A nanobody against a type II secretion system protein

Let's begin with a valine, a hydrophobic side chain in a loop between helices. It belongs to our target, a type II secretion system protein from Campylobacterota. Every structure and binding effect here is computed rather than measured.

The target: MHRQAILTQLGYSVSENTIAQLERVIANTVGFEHIEKHLITLHDALKPLHSFVALSSNKDYFKIKNEAHGDELIDEVNAIIAKWAEKYKVTLEKVPNKHTYYVIAYK

The starting nanobody: QLQLVESGGGLVQAGGSLRLSCTASGSTNAFGWFRQGPGKEREFVAVIESDGSTTYYVDSVKGRFTISRDNAKNTLYLQMNSLKSEDTAVYYCAANRAQGDRWHTYWGKGTRVTVSS

Co-folded model of the target and the binder:
Amino acid sequence: MHRQAILTQLGYSVSENTIAQLERVIANTVGFEHIEKHLITLHDALKPLHSFVALSSNKDYFKIKNEAHGDELIDEVNAIIAKWAEKYKVTLEKVPNKHTYYVIAYK
Amino acid sequence: QLQLVESGGGLVQAGGSLRLSCTASGSTNAFGWFRQGPGKEREFVAVIESDGSTTYYVDSVKGRFTISRDNAKNTLYLQMNSLKSEDTAVYYCAANRAQGDRWHTYWGKGTRVTVSS
Repeated sequence: MHRQAILTQLGYSVSENTIAQLERVIANTVGFEHIEKHLITLHDALKPLHSFVALSSNKDYFKIKNEAHGDELIDEVNAIIAKWAEKYKVTLEKVPNKHTYYVIAYK
Repeated sequence: QLQLVESGGGLVQAGGSLRLSCTASGSTNAFGWFRQGPGKEREFVAVIESDGSTTYYVDSVKGRFTISRDNAKNTLYLQMNSLKSEDTAVYYCAANRAQGDRWHTYWGKGTRVTVSS
């Protein structure tokens, strides 16, 4: 039930596959209990900026995708993500050559 | 409830090596090392996934530190080479474990590492 709520809040269909993916992602994220609500709030705050939180298919982590249009807005969204991570003590790993961040752990 | 016990900390000269261990009282999922230097907030050092297949490190330790785990012993390791004075900190291990419908993170009490120049 709780897993279904997280999936729905992030815009995913609930299925056996998405539940299994979410389970792996949560299991990999040390301190997820301290991050969960802030990550969902970030997702909602980023949507008007064409940006969002998703499950990565590659690495079994949450990712934050900055898909803002234009260099200036891209920079603004990157700053929002960095400030969010600092405020909530979240360790991010930026993907090389992409405006994408893996959510690694609570610190 | 899961208990984590770190060991292997101590005093070492710059350029030296130490190996930290963290033994868990039961199985874990993700396992990681964190550290808190004097007057600083706790920071991420390294994490290893439950099957050992994927690791992440903070940039400042990449190439010098190696995280590993032995799941048969419920033990996490951190091999620290080429130690620098800025590596001085209390090192904590942390682990995720499922508890019913939620995940919880457990922390050890820490082991002190001092790197002298």

Numbering runs sequentially along each chain, without an antibody scheme. Our valine is target Val30, touched by binder Phe34 and Asn96, and the site extends onto neighbouring helices and strands. We compare each variant with the parent, the best design so far.

1. We start with E49S/S50G/Q99E. Binder Glu49 hydrogen-bonds to target Asn28, while Ser50 and Gln99 make no lasting contact. This variant is a stronger predicted hit and becomes the parent. Its Ser49 and Gly50 only graze that asparagine, and Glu99 stays clear of the target. Removing a charge from the interface may help, but we cannot separate these mutations.

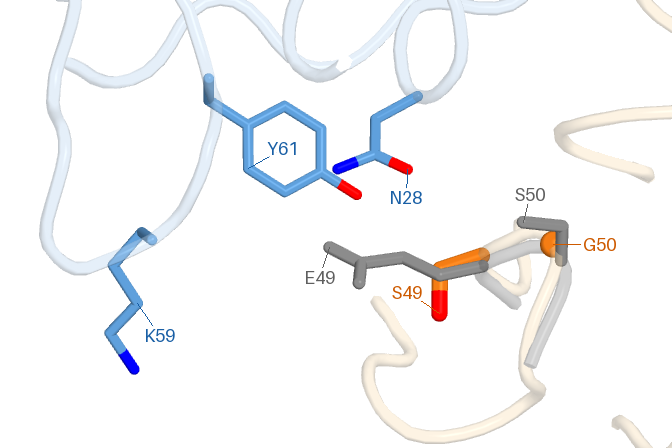
E49S/S50G beside target Asn28, Lys59 and Tyr61, with old side chains gray, new ones orange and target residues blue. Each close-up shows one of several predicted models, with close polar atoms joined by dashes; some don't hold up in repeat predictions, and the text doesn't count them.

2. Now look at A30L. Binder Ala30 rests against target Asn28 and shares a backbone hydrogen bond with target Ala27. The predicted call is sharply reduced binding, so alanine stays. The variant has no reliable placement on the target; perhaps leucine cannot fit where the backbones come so close.

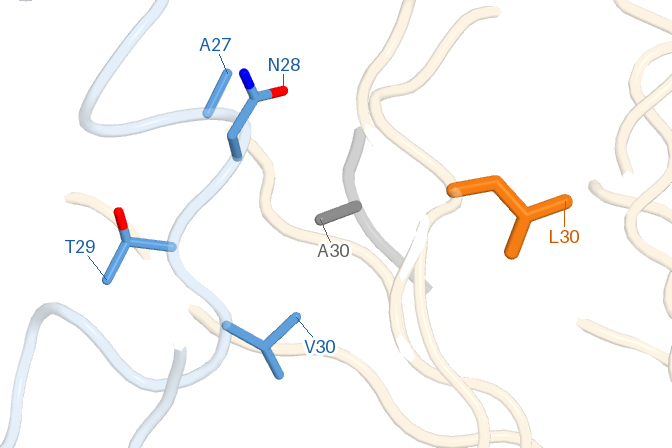
A30L beside target Ala27, Asn28, Thr29 and Val30.

3. A94V enlarges a binder alanine that brushes target Val30. The prediction places it far below the parent, and we drop it. The new valine does settle against Val30, but binder Arg102 loses its salt bridge to target Glu36, and binder His104 lets go of target Glu33. Extra bulk may displace the binding loop.

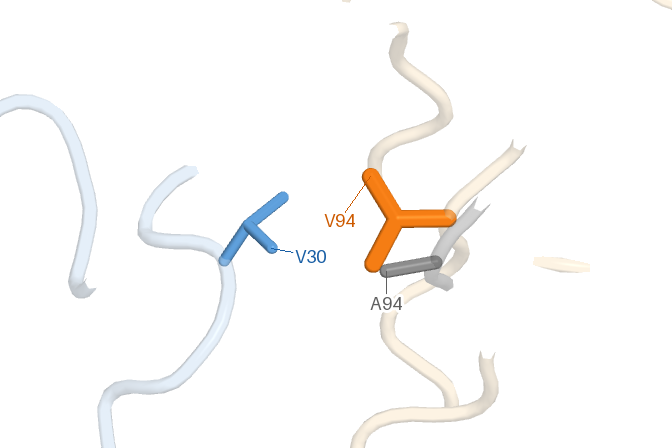
A94V beside target Val30.

4. H104Y replaces a binder histidine that touches and hydrogen-bonds to target Glu33. Our model estimates greatly diminished binding, so histidine stays. Tyrosine may be too large, but we have no trustworthy complex to inspect.

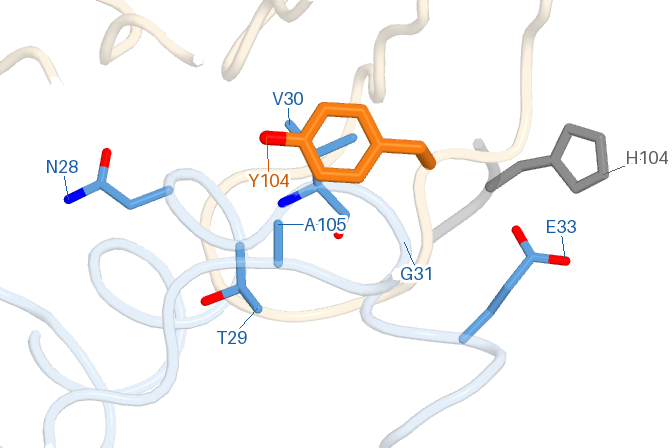
H104Y, laid onto the parent's pose, near target Val30, Gly31 and Glu33.

5. A30S adds a hydroxyl to the binder alanine lying against target Ala27 and Asn28. It is expected to weaken the complex greatly, and we set it aside. Serine adds hydrogen bonds to those residues' backbones, while binder Asn96 trades a bond to target Gly31 for one to Ala27. Burying the hydroxyl may cost more than its bonds repay.

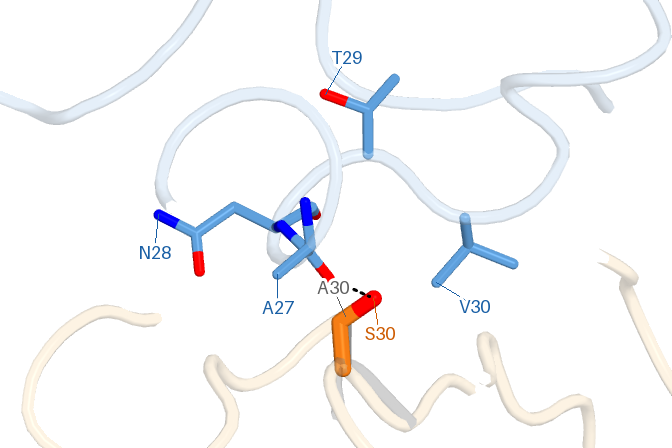
A30S beside target Ala27, Asn28, Thr29 and Val30.

6. In N29Y/A98I, binder Asn29 starts against target Ala27, and binder Ala98 has no steady partner. The bottom line is improved predicted binding, and both mutations carry forward. The tyrosine keeps the Ala27 contact, and the isoleucine reaches target Ile26 and Ala27. Covering this hydrophobic patch of helix plausibly helps, though neither mutation is tested alone.

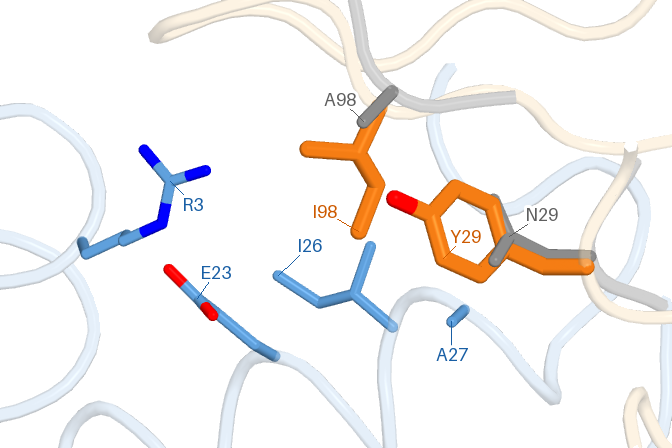
N29Y/A98I beside target Arg3, Glu23, Ile26 and Ala27.

7. Next comes Y29F/A30D/G32S. Binder Tyr29 and Ala30 meet target Ala27 and Asn28, and binder Gly32 skims target Val30. This is a far weaker predicted hit, so the parent stands. No convincing arrangement emerges. Given the earlier results at binder position 30, aspartate is our suspect, although the other mutations could contribute.

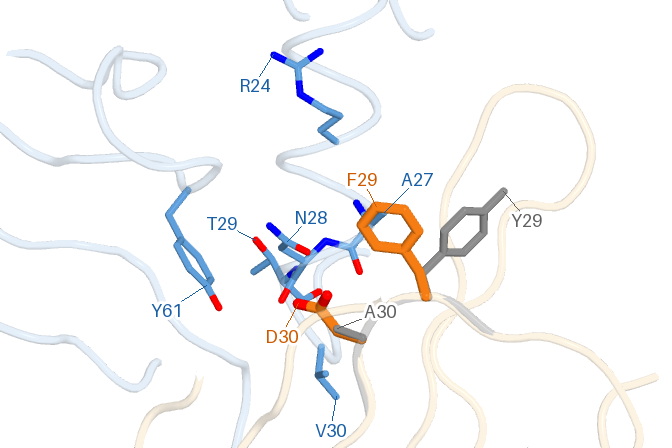
Y29F/A30D, laid onto the parent's pose, near target Ala27, Asn28 and Val30.

8. Consider W103E. Binder Trp103 lies across target His2, Arg3, Ile6, Ile26, Phe32, Glu33 and Glu36, hydrogen-bonding to the last. The predicted call is much reduced binding, and we keep tryptophan. Glutamate still reaches Ile26 and Phe32 and bonds to the Glu33 backbone, but sits near that residue's negative charge. Lost packing and repulsion probably both hurt.

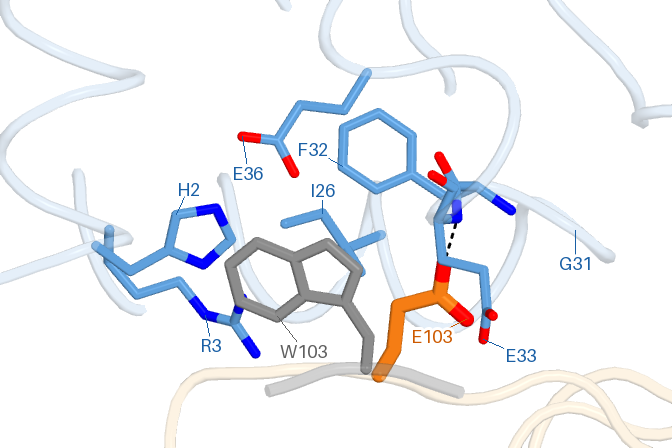
W103E among target Arg3, Ile26, Phe32, Glu33 and Glu36.

9. F31M replaces a binder phenylalanine that hardly reaches target Val30. The calculation places it above the parent, so it carries forward. Methionine makes equally faint contact. Elsewhere, binder Trp103 gains a hydrogen bond to target Glu23, while binder Ile98 loses its packing. These contacts don't clearly explain the gain.

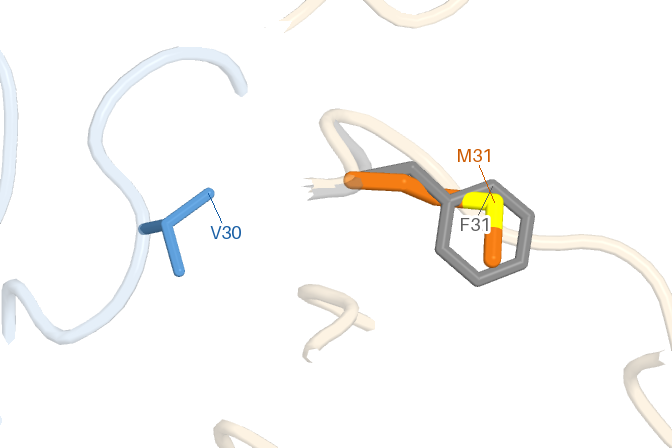
F31M beside target Val30.

10. T105Q lengthens a binder threonine that hydrogen-bonds to the backbone of target Gly31 and, through its own backbone, to target Glu33. Our model estimates a steep loss of binding, so threonine stays. Glutamine reaches target Val30 and the Tyr106 backbone but gives up the Gly31 bond. That short-range bond may matter more than the added contacts.

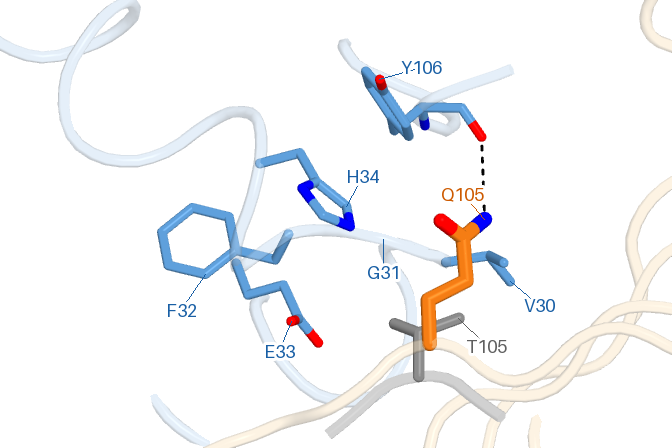
T105Q beside target Val30, Gly31, Glu33 and Tyr106.

11. Now take W103Y/T105R. Binder Trp103 currently bonds to target Glu23 and covers Ile26 and Ala27; binder Thr105 holds target Gly31 and Glu33. The pair is expected to weaken the complex severely, and we keep neither. The variant cannot be placed with confidence. Either the smaller ring or the loss of threonine's hydroxyl could be responsible.

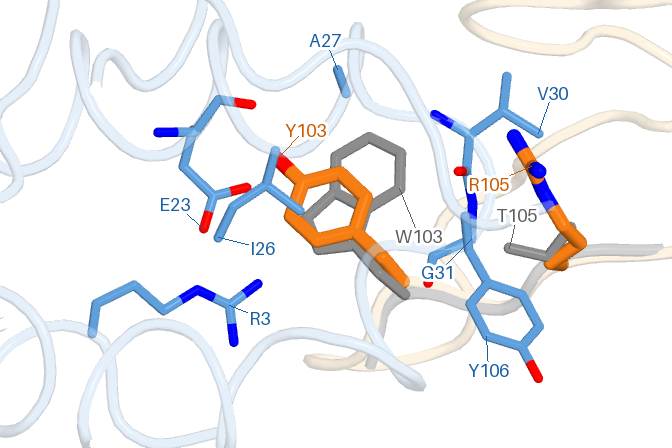
W103Y/T105R, laid onto the parent's pose, near target Glu23, Ile26 and Gly31.

12. T54N/I98V changes light contacts: binder Thr54 with target Tyr61, and binder Ile98 with target Arg3 and Glu23. The bottom line is far poorer predicted binding, so the parent stays. Both new side chains remain peripheral. Despite gains elsewhere, binder Lys62 loses its salt bridge to target Glu93, and binder Trp103 its Glu23 bond, which may account for the drop.

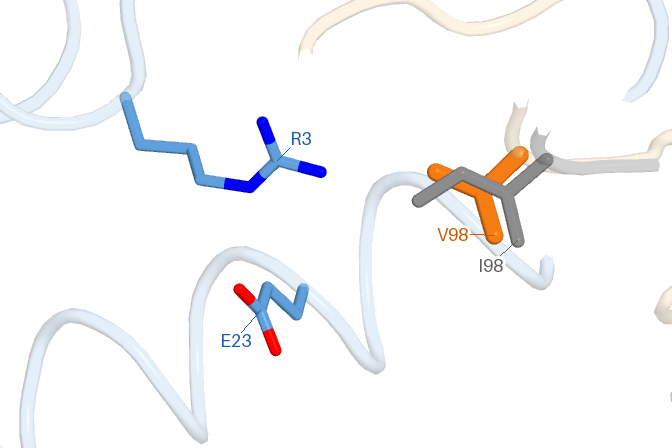
I98V beside target Arg3 and Glu23.

13. N96V replaces a binder asparagine that hydrogen-bonds to the target backbone at Ile26, Ala27, Thr29 and Gly31. The variant is a stronger predicted hit and becomes the parent. Valine gives up those bonds and nestles against target Ala27 and Val30. A nonpolar fit may be worth more here, since polar groups must shed water before bonding.

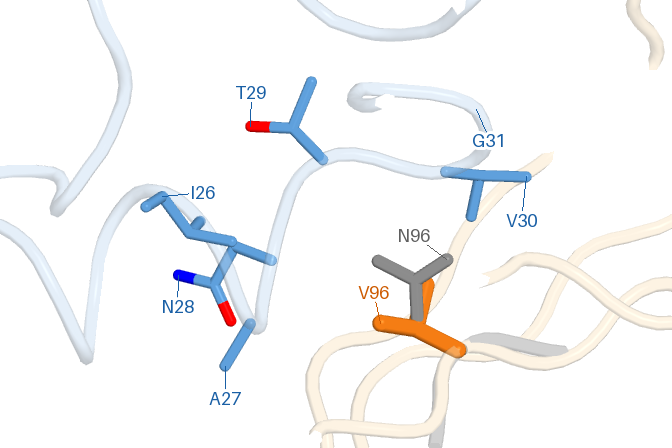
N96V beside the target stretch from Ile26 to Gly31.

14. A30E puts glutamate where binder Ala30 meets target Ala27 and Asn28. The predicted call is greatly reduced binding, and alanine remains. There is no dependable complex to read, but as with leucine and serine, the space seems to suit only something small and nonpolar.

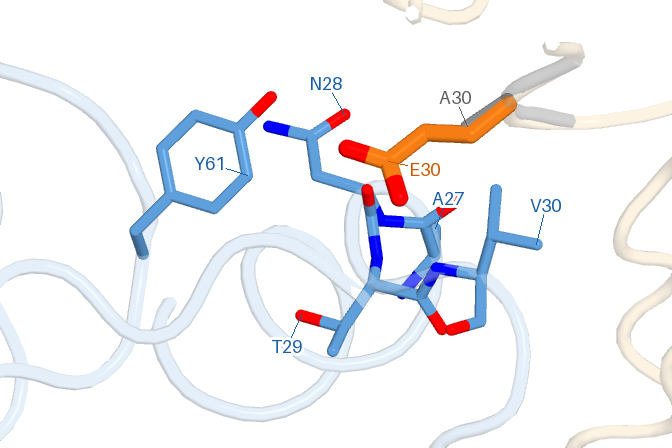
A30E, laid onto the parent's pose, near target Ala27, Asn28 and Tyr61.

15. We turn to V96T/D101R. Binder Val96 touches target Ala27 and Val30; binder Asp101 hydrogen-bonds to target His2 and forms a salt bridge with Arg3. The prediction puts this far below the parent, which we retain. Threonine loses the Val30 contact, and arginine merely brushes the target's N-terminal residues. Both the added polarity and the charge reversal could be costly.

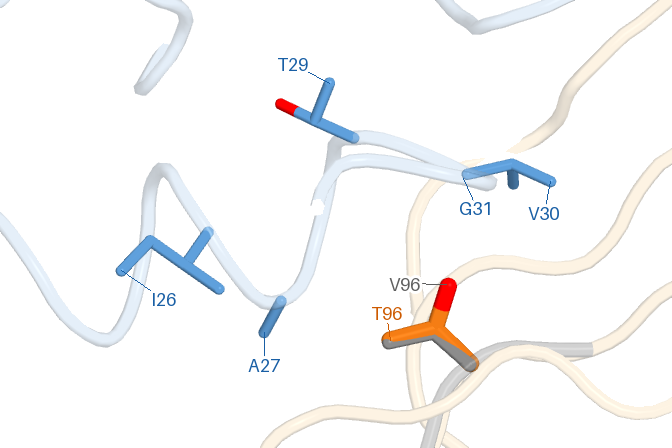
V96T beside target Ile26, Ala27 and Val30.

16. In V47Q/Y56R, binder Val47 starts against target Val30, and binder Tyr56 against target Tyr61, Glu93 and Ile104 on the strands. Our model estimates little change in binding, so the parent stays. The packing survives, and glutamine bonds to target Tyr61 and the Asn28 backbone. Arginine forms a salt bridge with Glu93 but approaches the target's positive Lys59, so gains and costs may cancel.

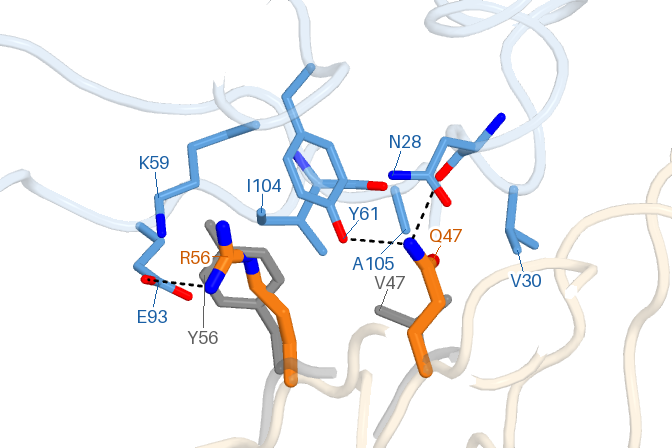
V47Q/Y56R among target Asn28, Val30, Lys59, Tyr61 and Glu93.

17. Next is T54V/Y56N/D101I. Binder Thr54 grazes target Tyr61, binder Tyr56 covers the strands, and binder Asp101 holds target His2 and Arg3. The set is expected to weaken the complex and is not kept. Valine stays marginal, asparagine bonds to Tyr61 but loses target Glu93, and isoleucine forfeits aspartate's hydrogen bonds and salt bridge. Either of these losses could explain the result.

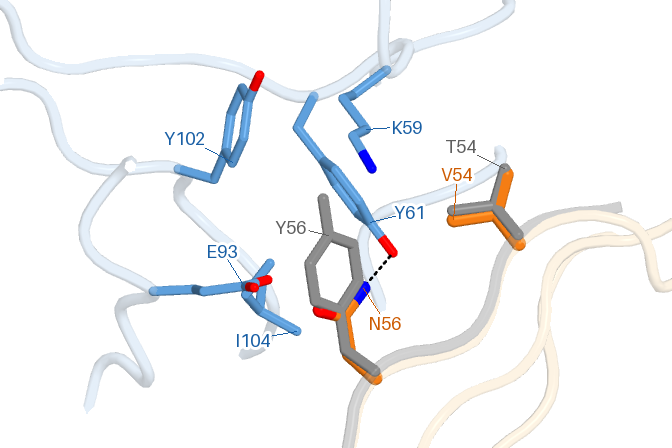
T54V/Y56N beside target Tyr61, Glu93 and Ile104.

18. In A30E/G100D/H104Y, the binder's alanine meets target Ala27 and Asn28, its glycine backbone bonds to target Arg3, and its histidine brushes target Glu33. The bottom line is much poorer predicted binding, and the parent stands. No credible pose emerges. A30E and H104Y each fare badly alone, so we learn little about G100D.

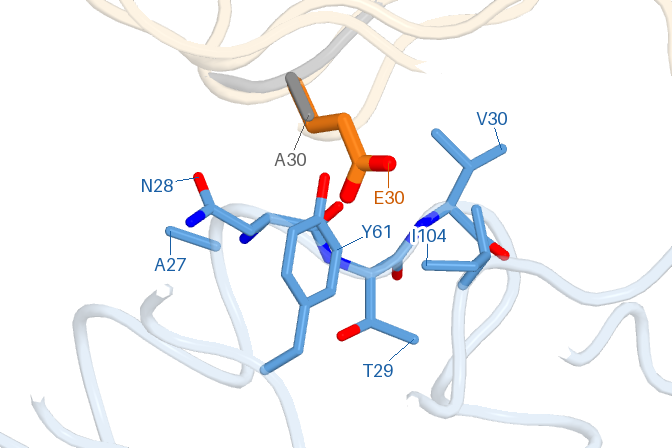
A30E, laid onto the parent's pose, near target Ala27, Asn28, Tyr61 and Ile104.

The best design overall is variant 13, which carries N29Y/F31M/E49S/S50G/N96V/A98I/Q99E and is predicted to bind far better than the start.

Its sequence: QLQLVESGGGLVQAGGSLRLSCTASGSTYAMGWFRQGPGKEREFVAVISGDGSTTYYVDSVKGRFTISRDNAKNTLYLQMNSLKSEDTAVYYCAAVRIEGDRWHTYWGKGTRVTVSS

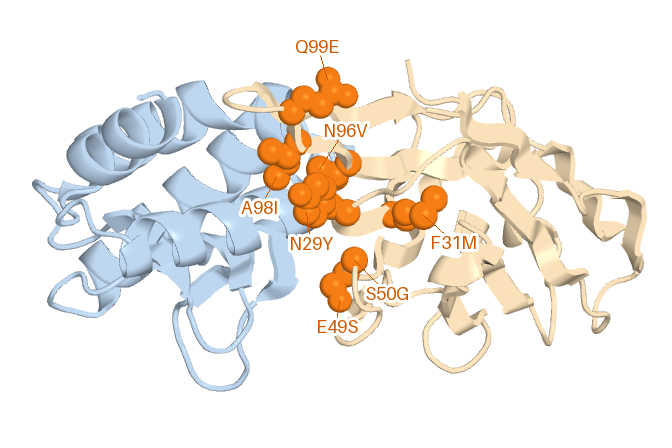
The final complex, with the target pale blue, the binder pale orange and side chains that differ from the start as orange spheres.

So what does this target want? Around target Ile26, Ala27 and Val30, the predictions favor close nonpolar packing: alanine at binder position 30, valine at 96, and the Tyr29 and Ile98 pair, with binder Phe34 and Val47 alongside. They favor tryptophan at binder 103 to span the helices and threonine at 105 to bond to the target loop. Binder Asp101 complements target His2 and Arg3, although it is only changed together with other residues. On the strands, binder Phe44 and Tyr56 supply aromatic packing, with the V47Q/Y56R pair a comparable alternative, and binder Lys62 pairs with target Glu93.

The predictions argue against enlarging binder Ala30 or Ala94, putting tyrosine at 104, or placing an acid at 103 near target Glu33. Extra hydrogen bonds alone are a poor guide here; what the predictions seem to favor is side chains that fit the space.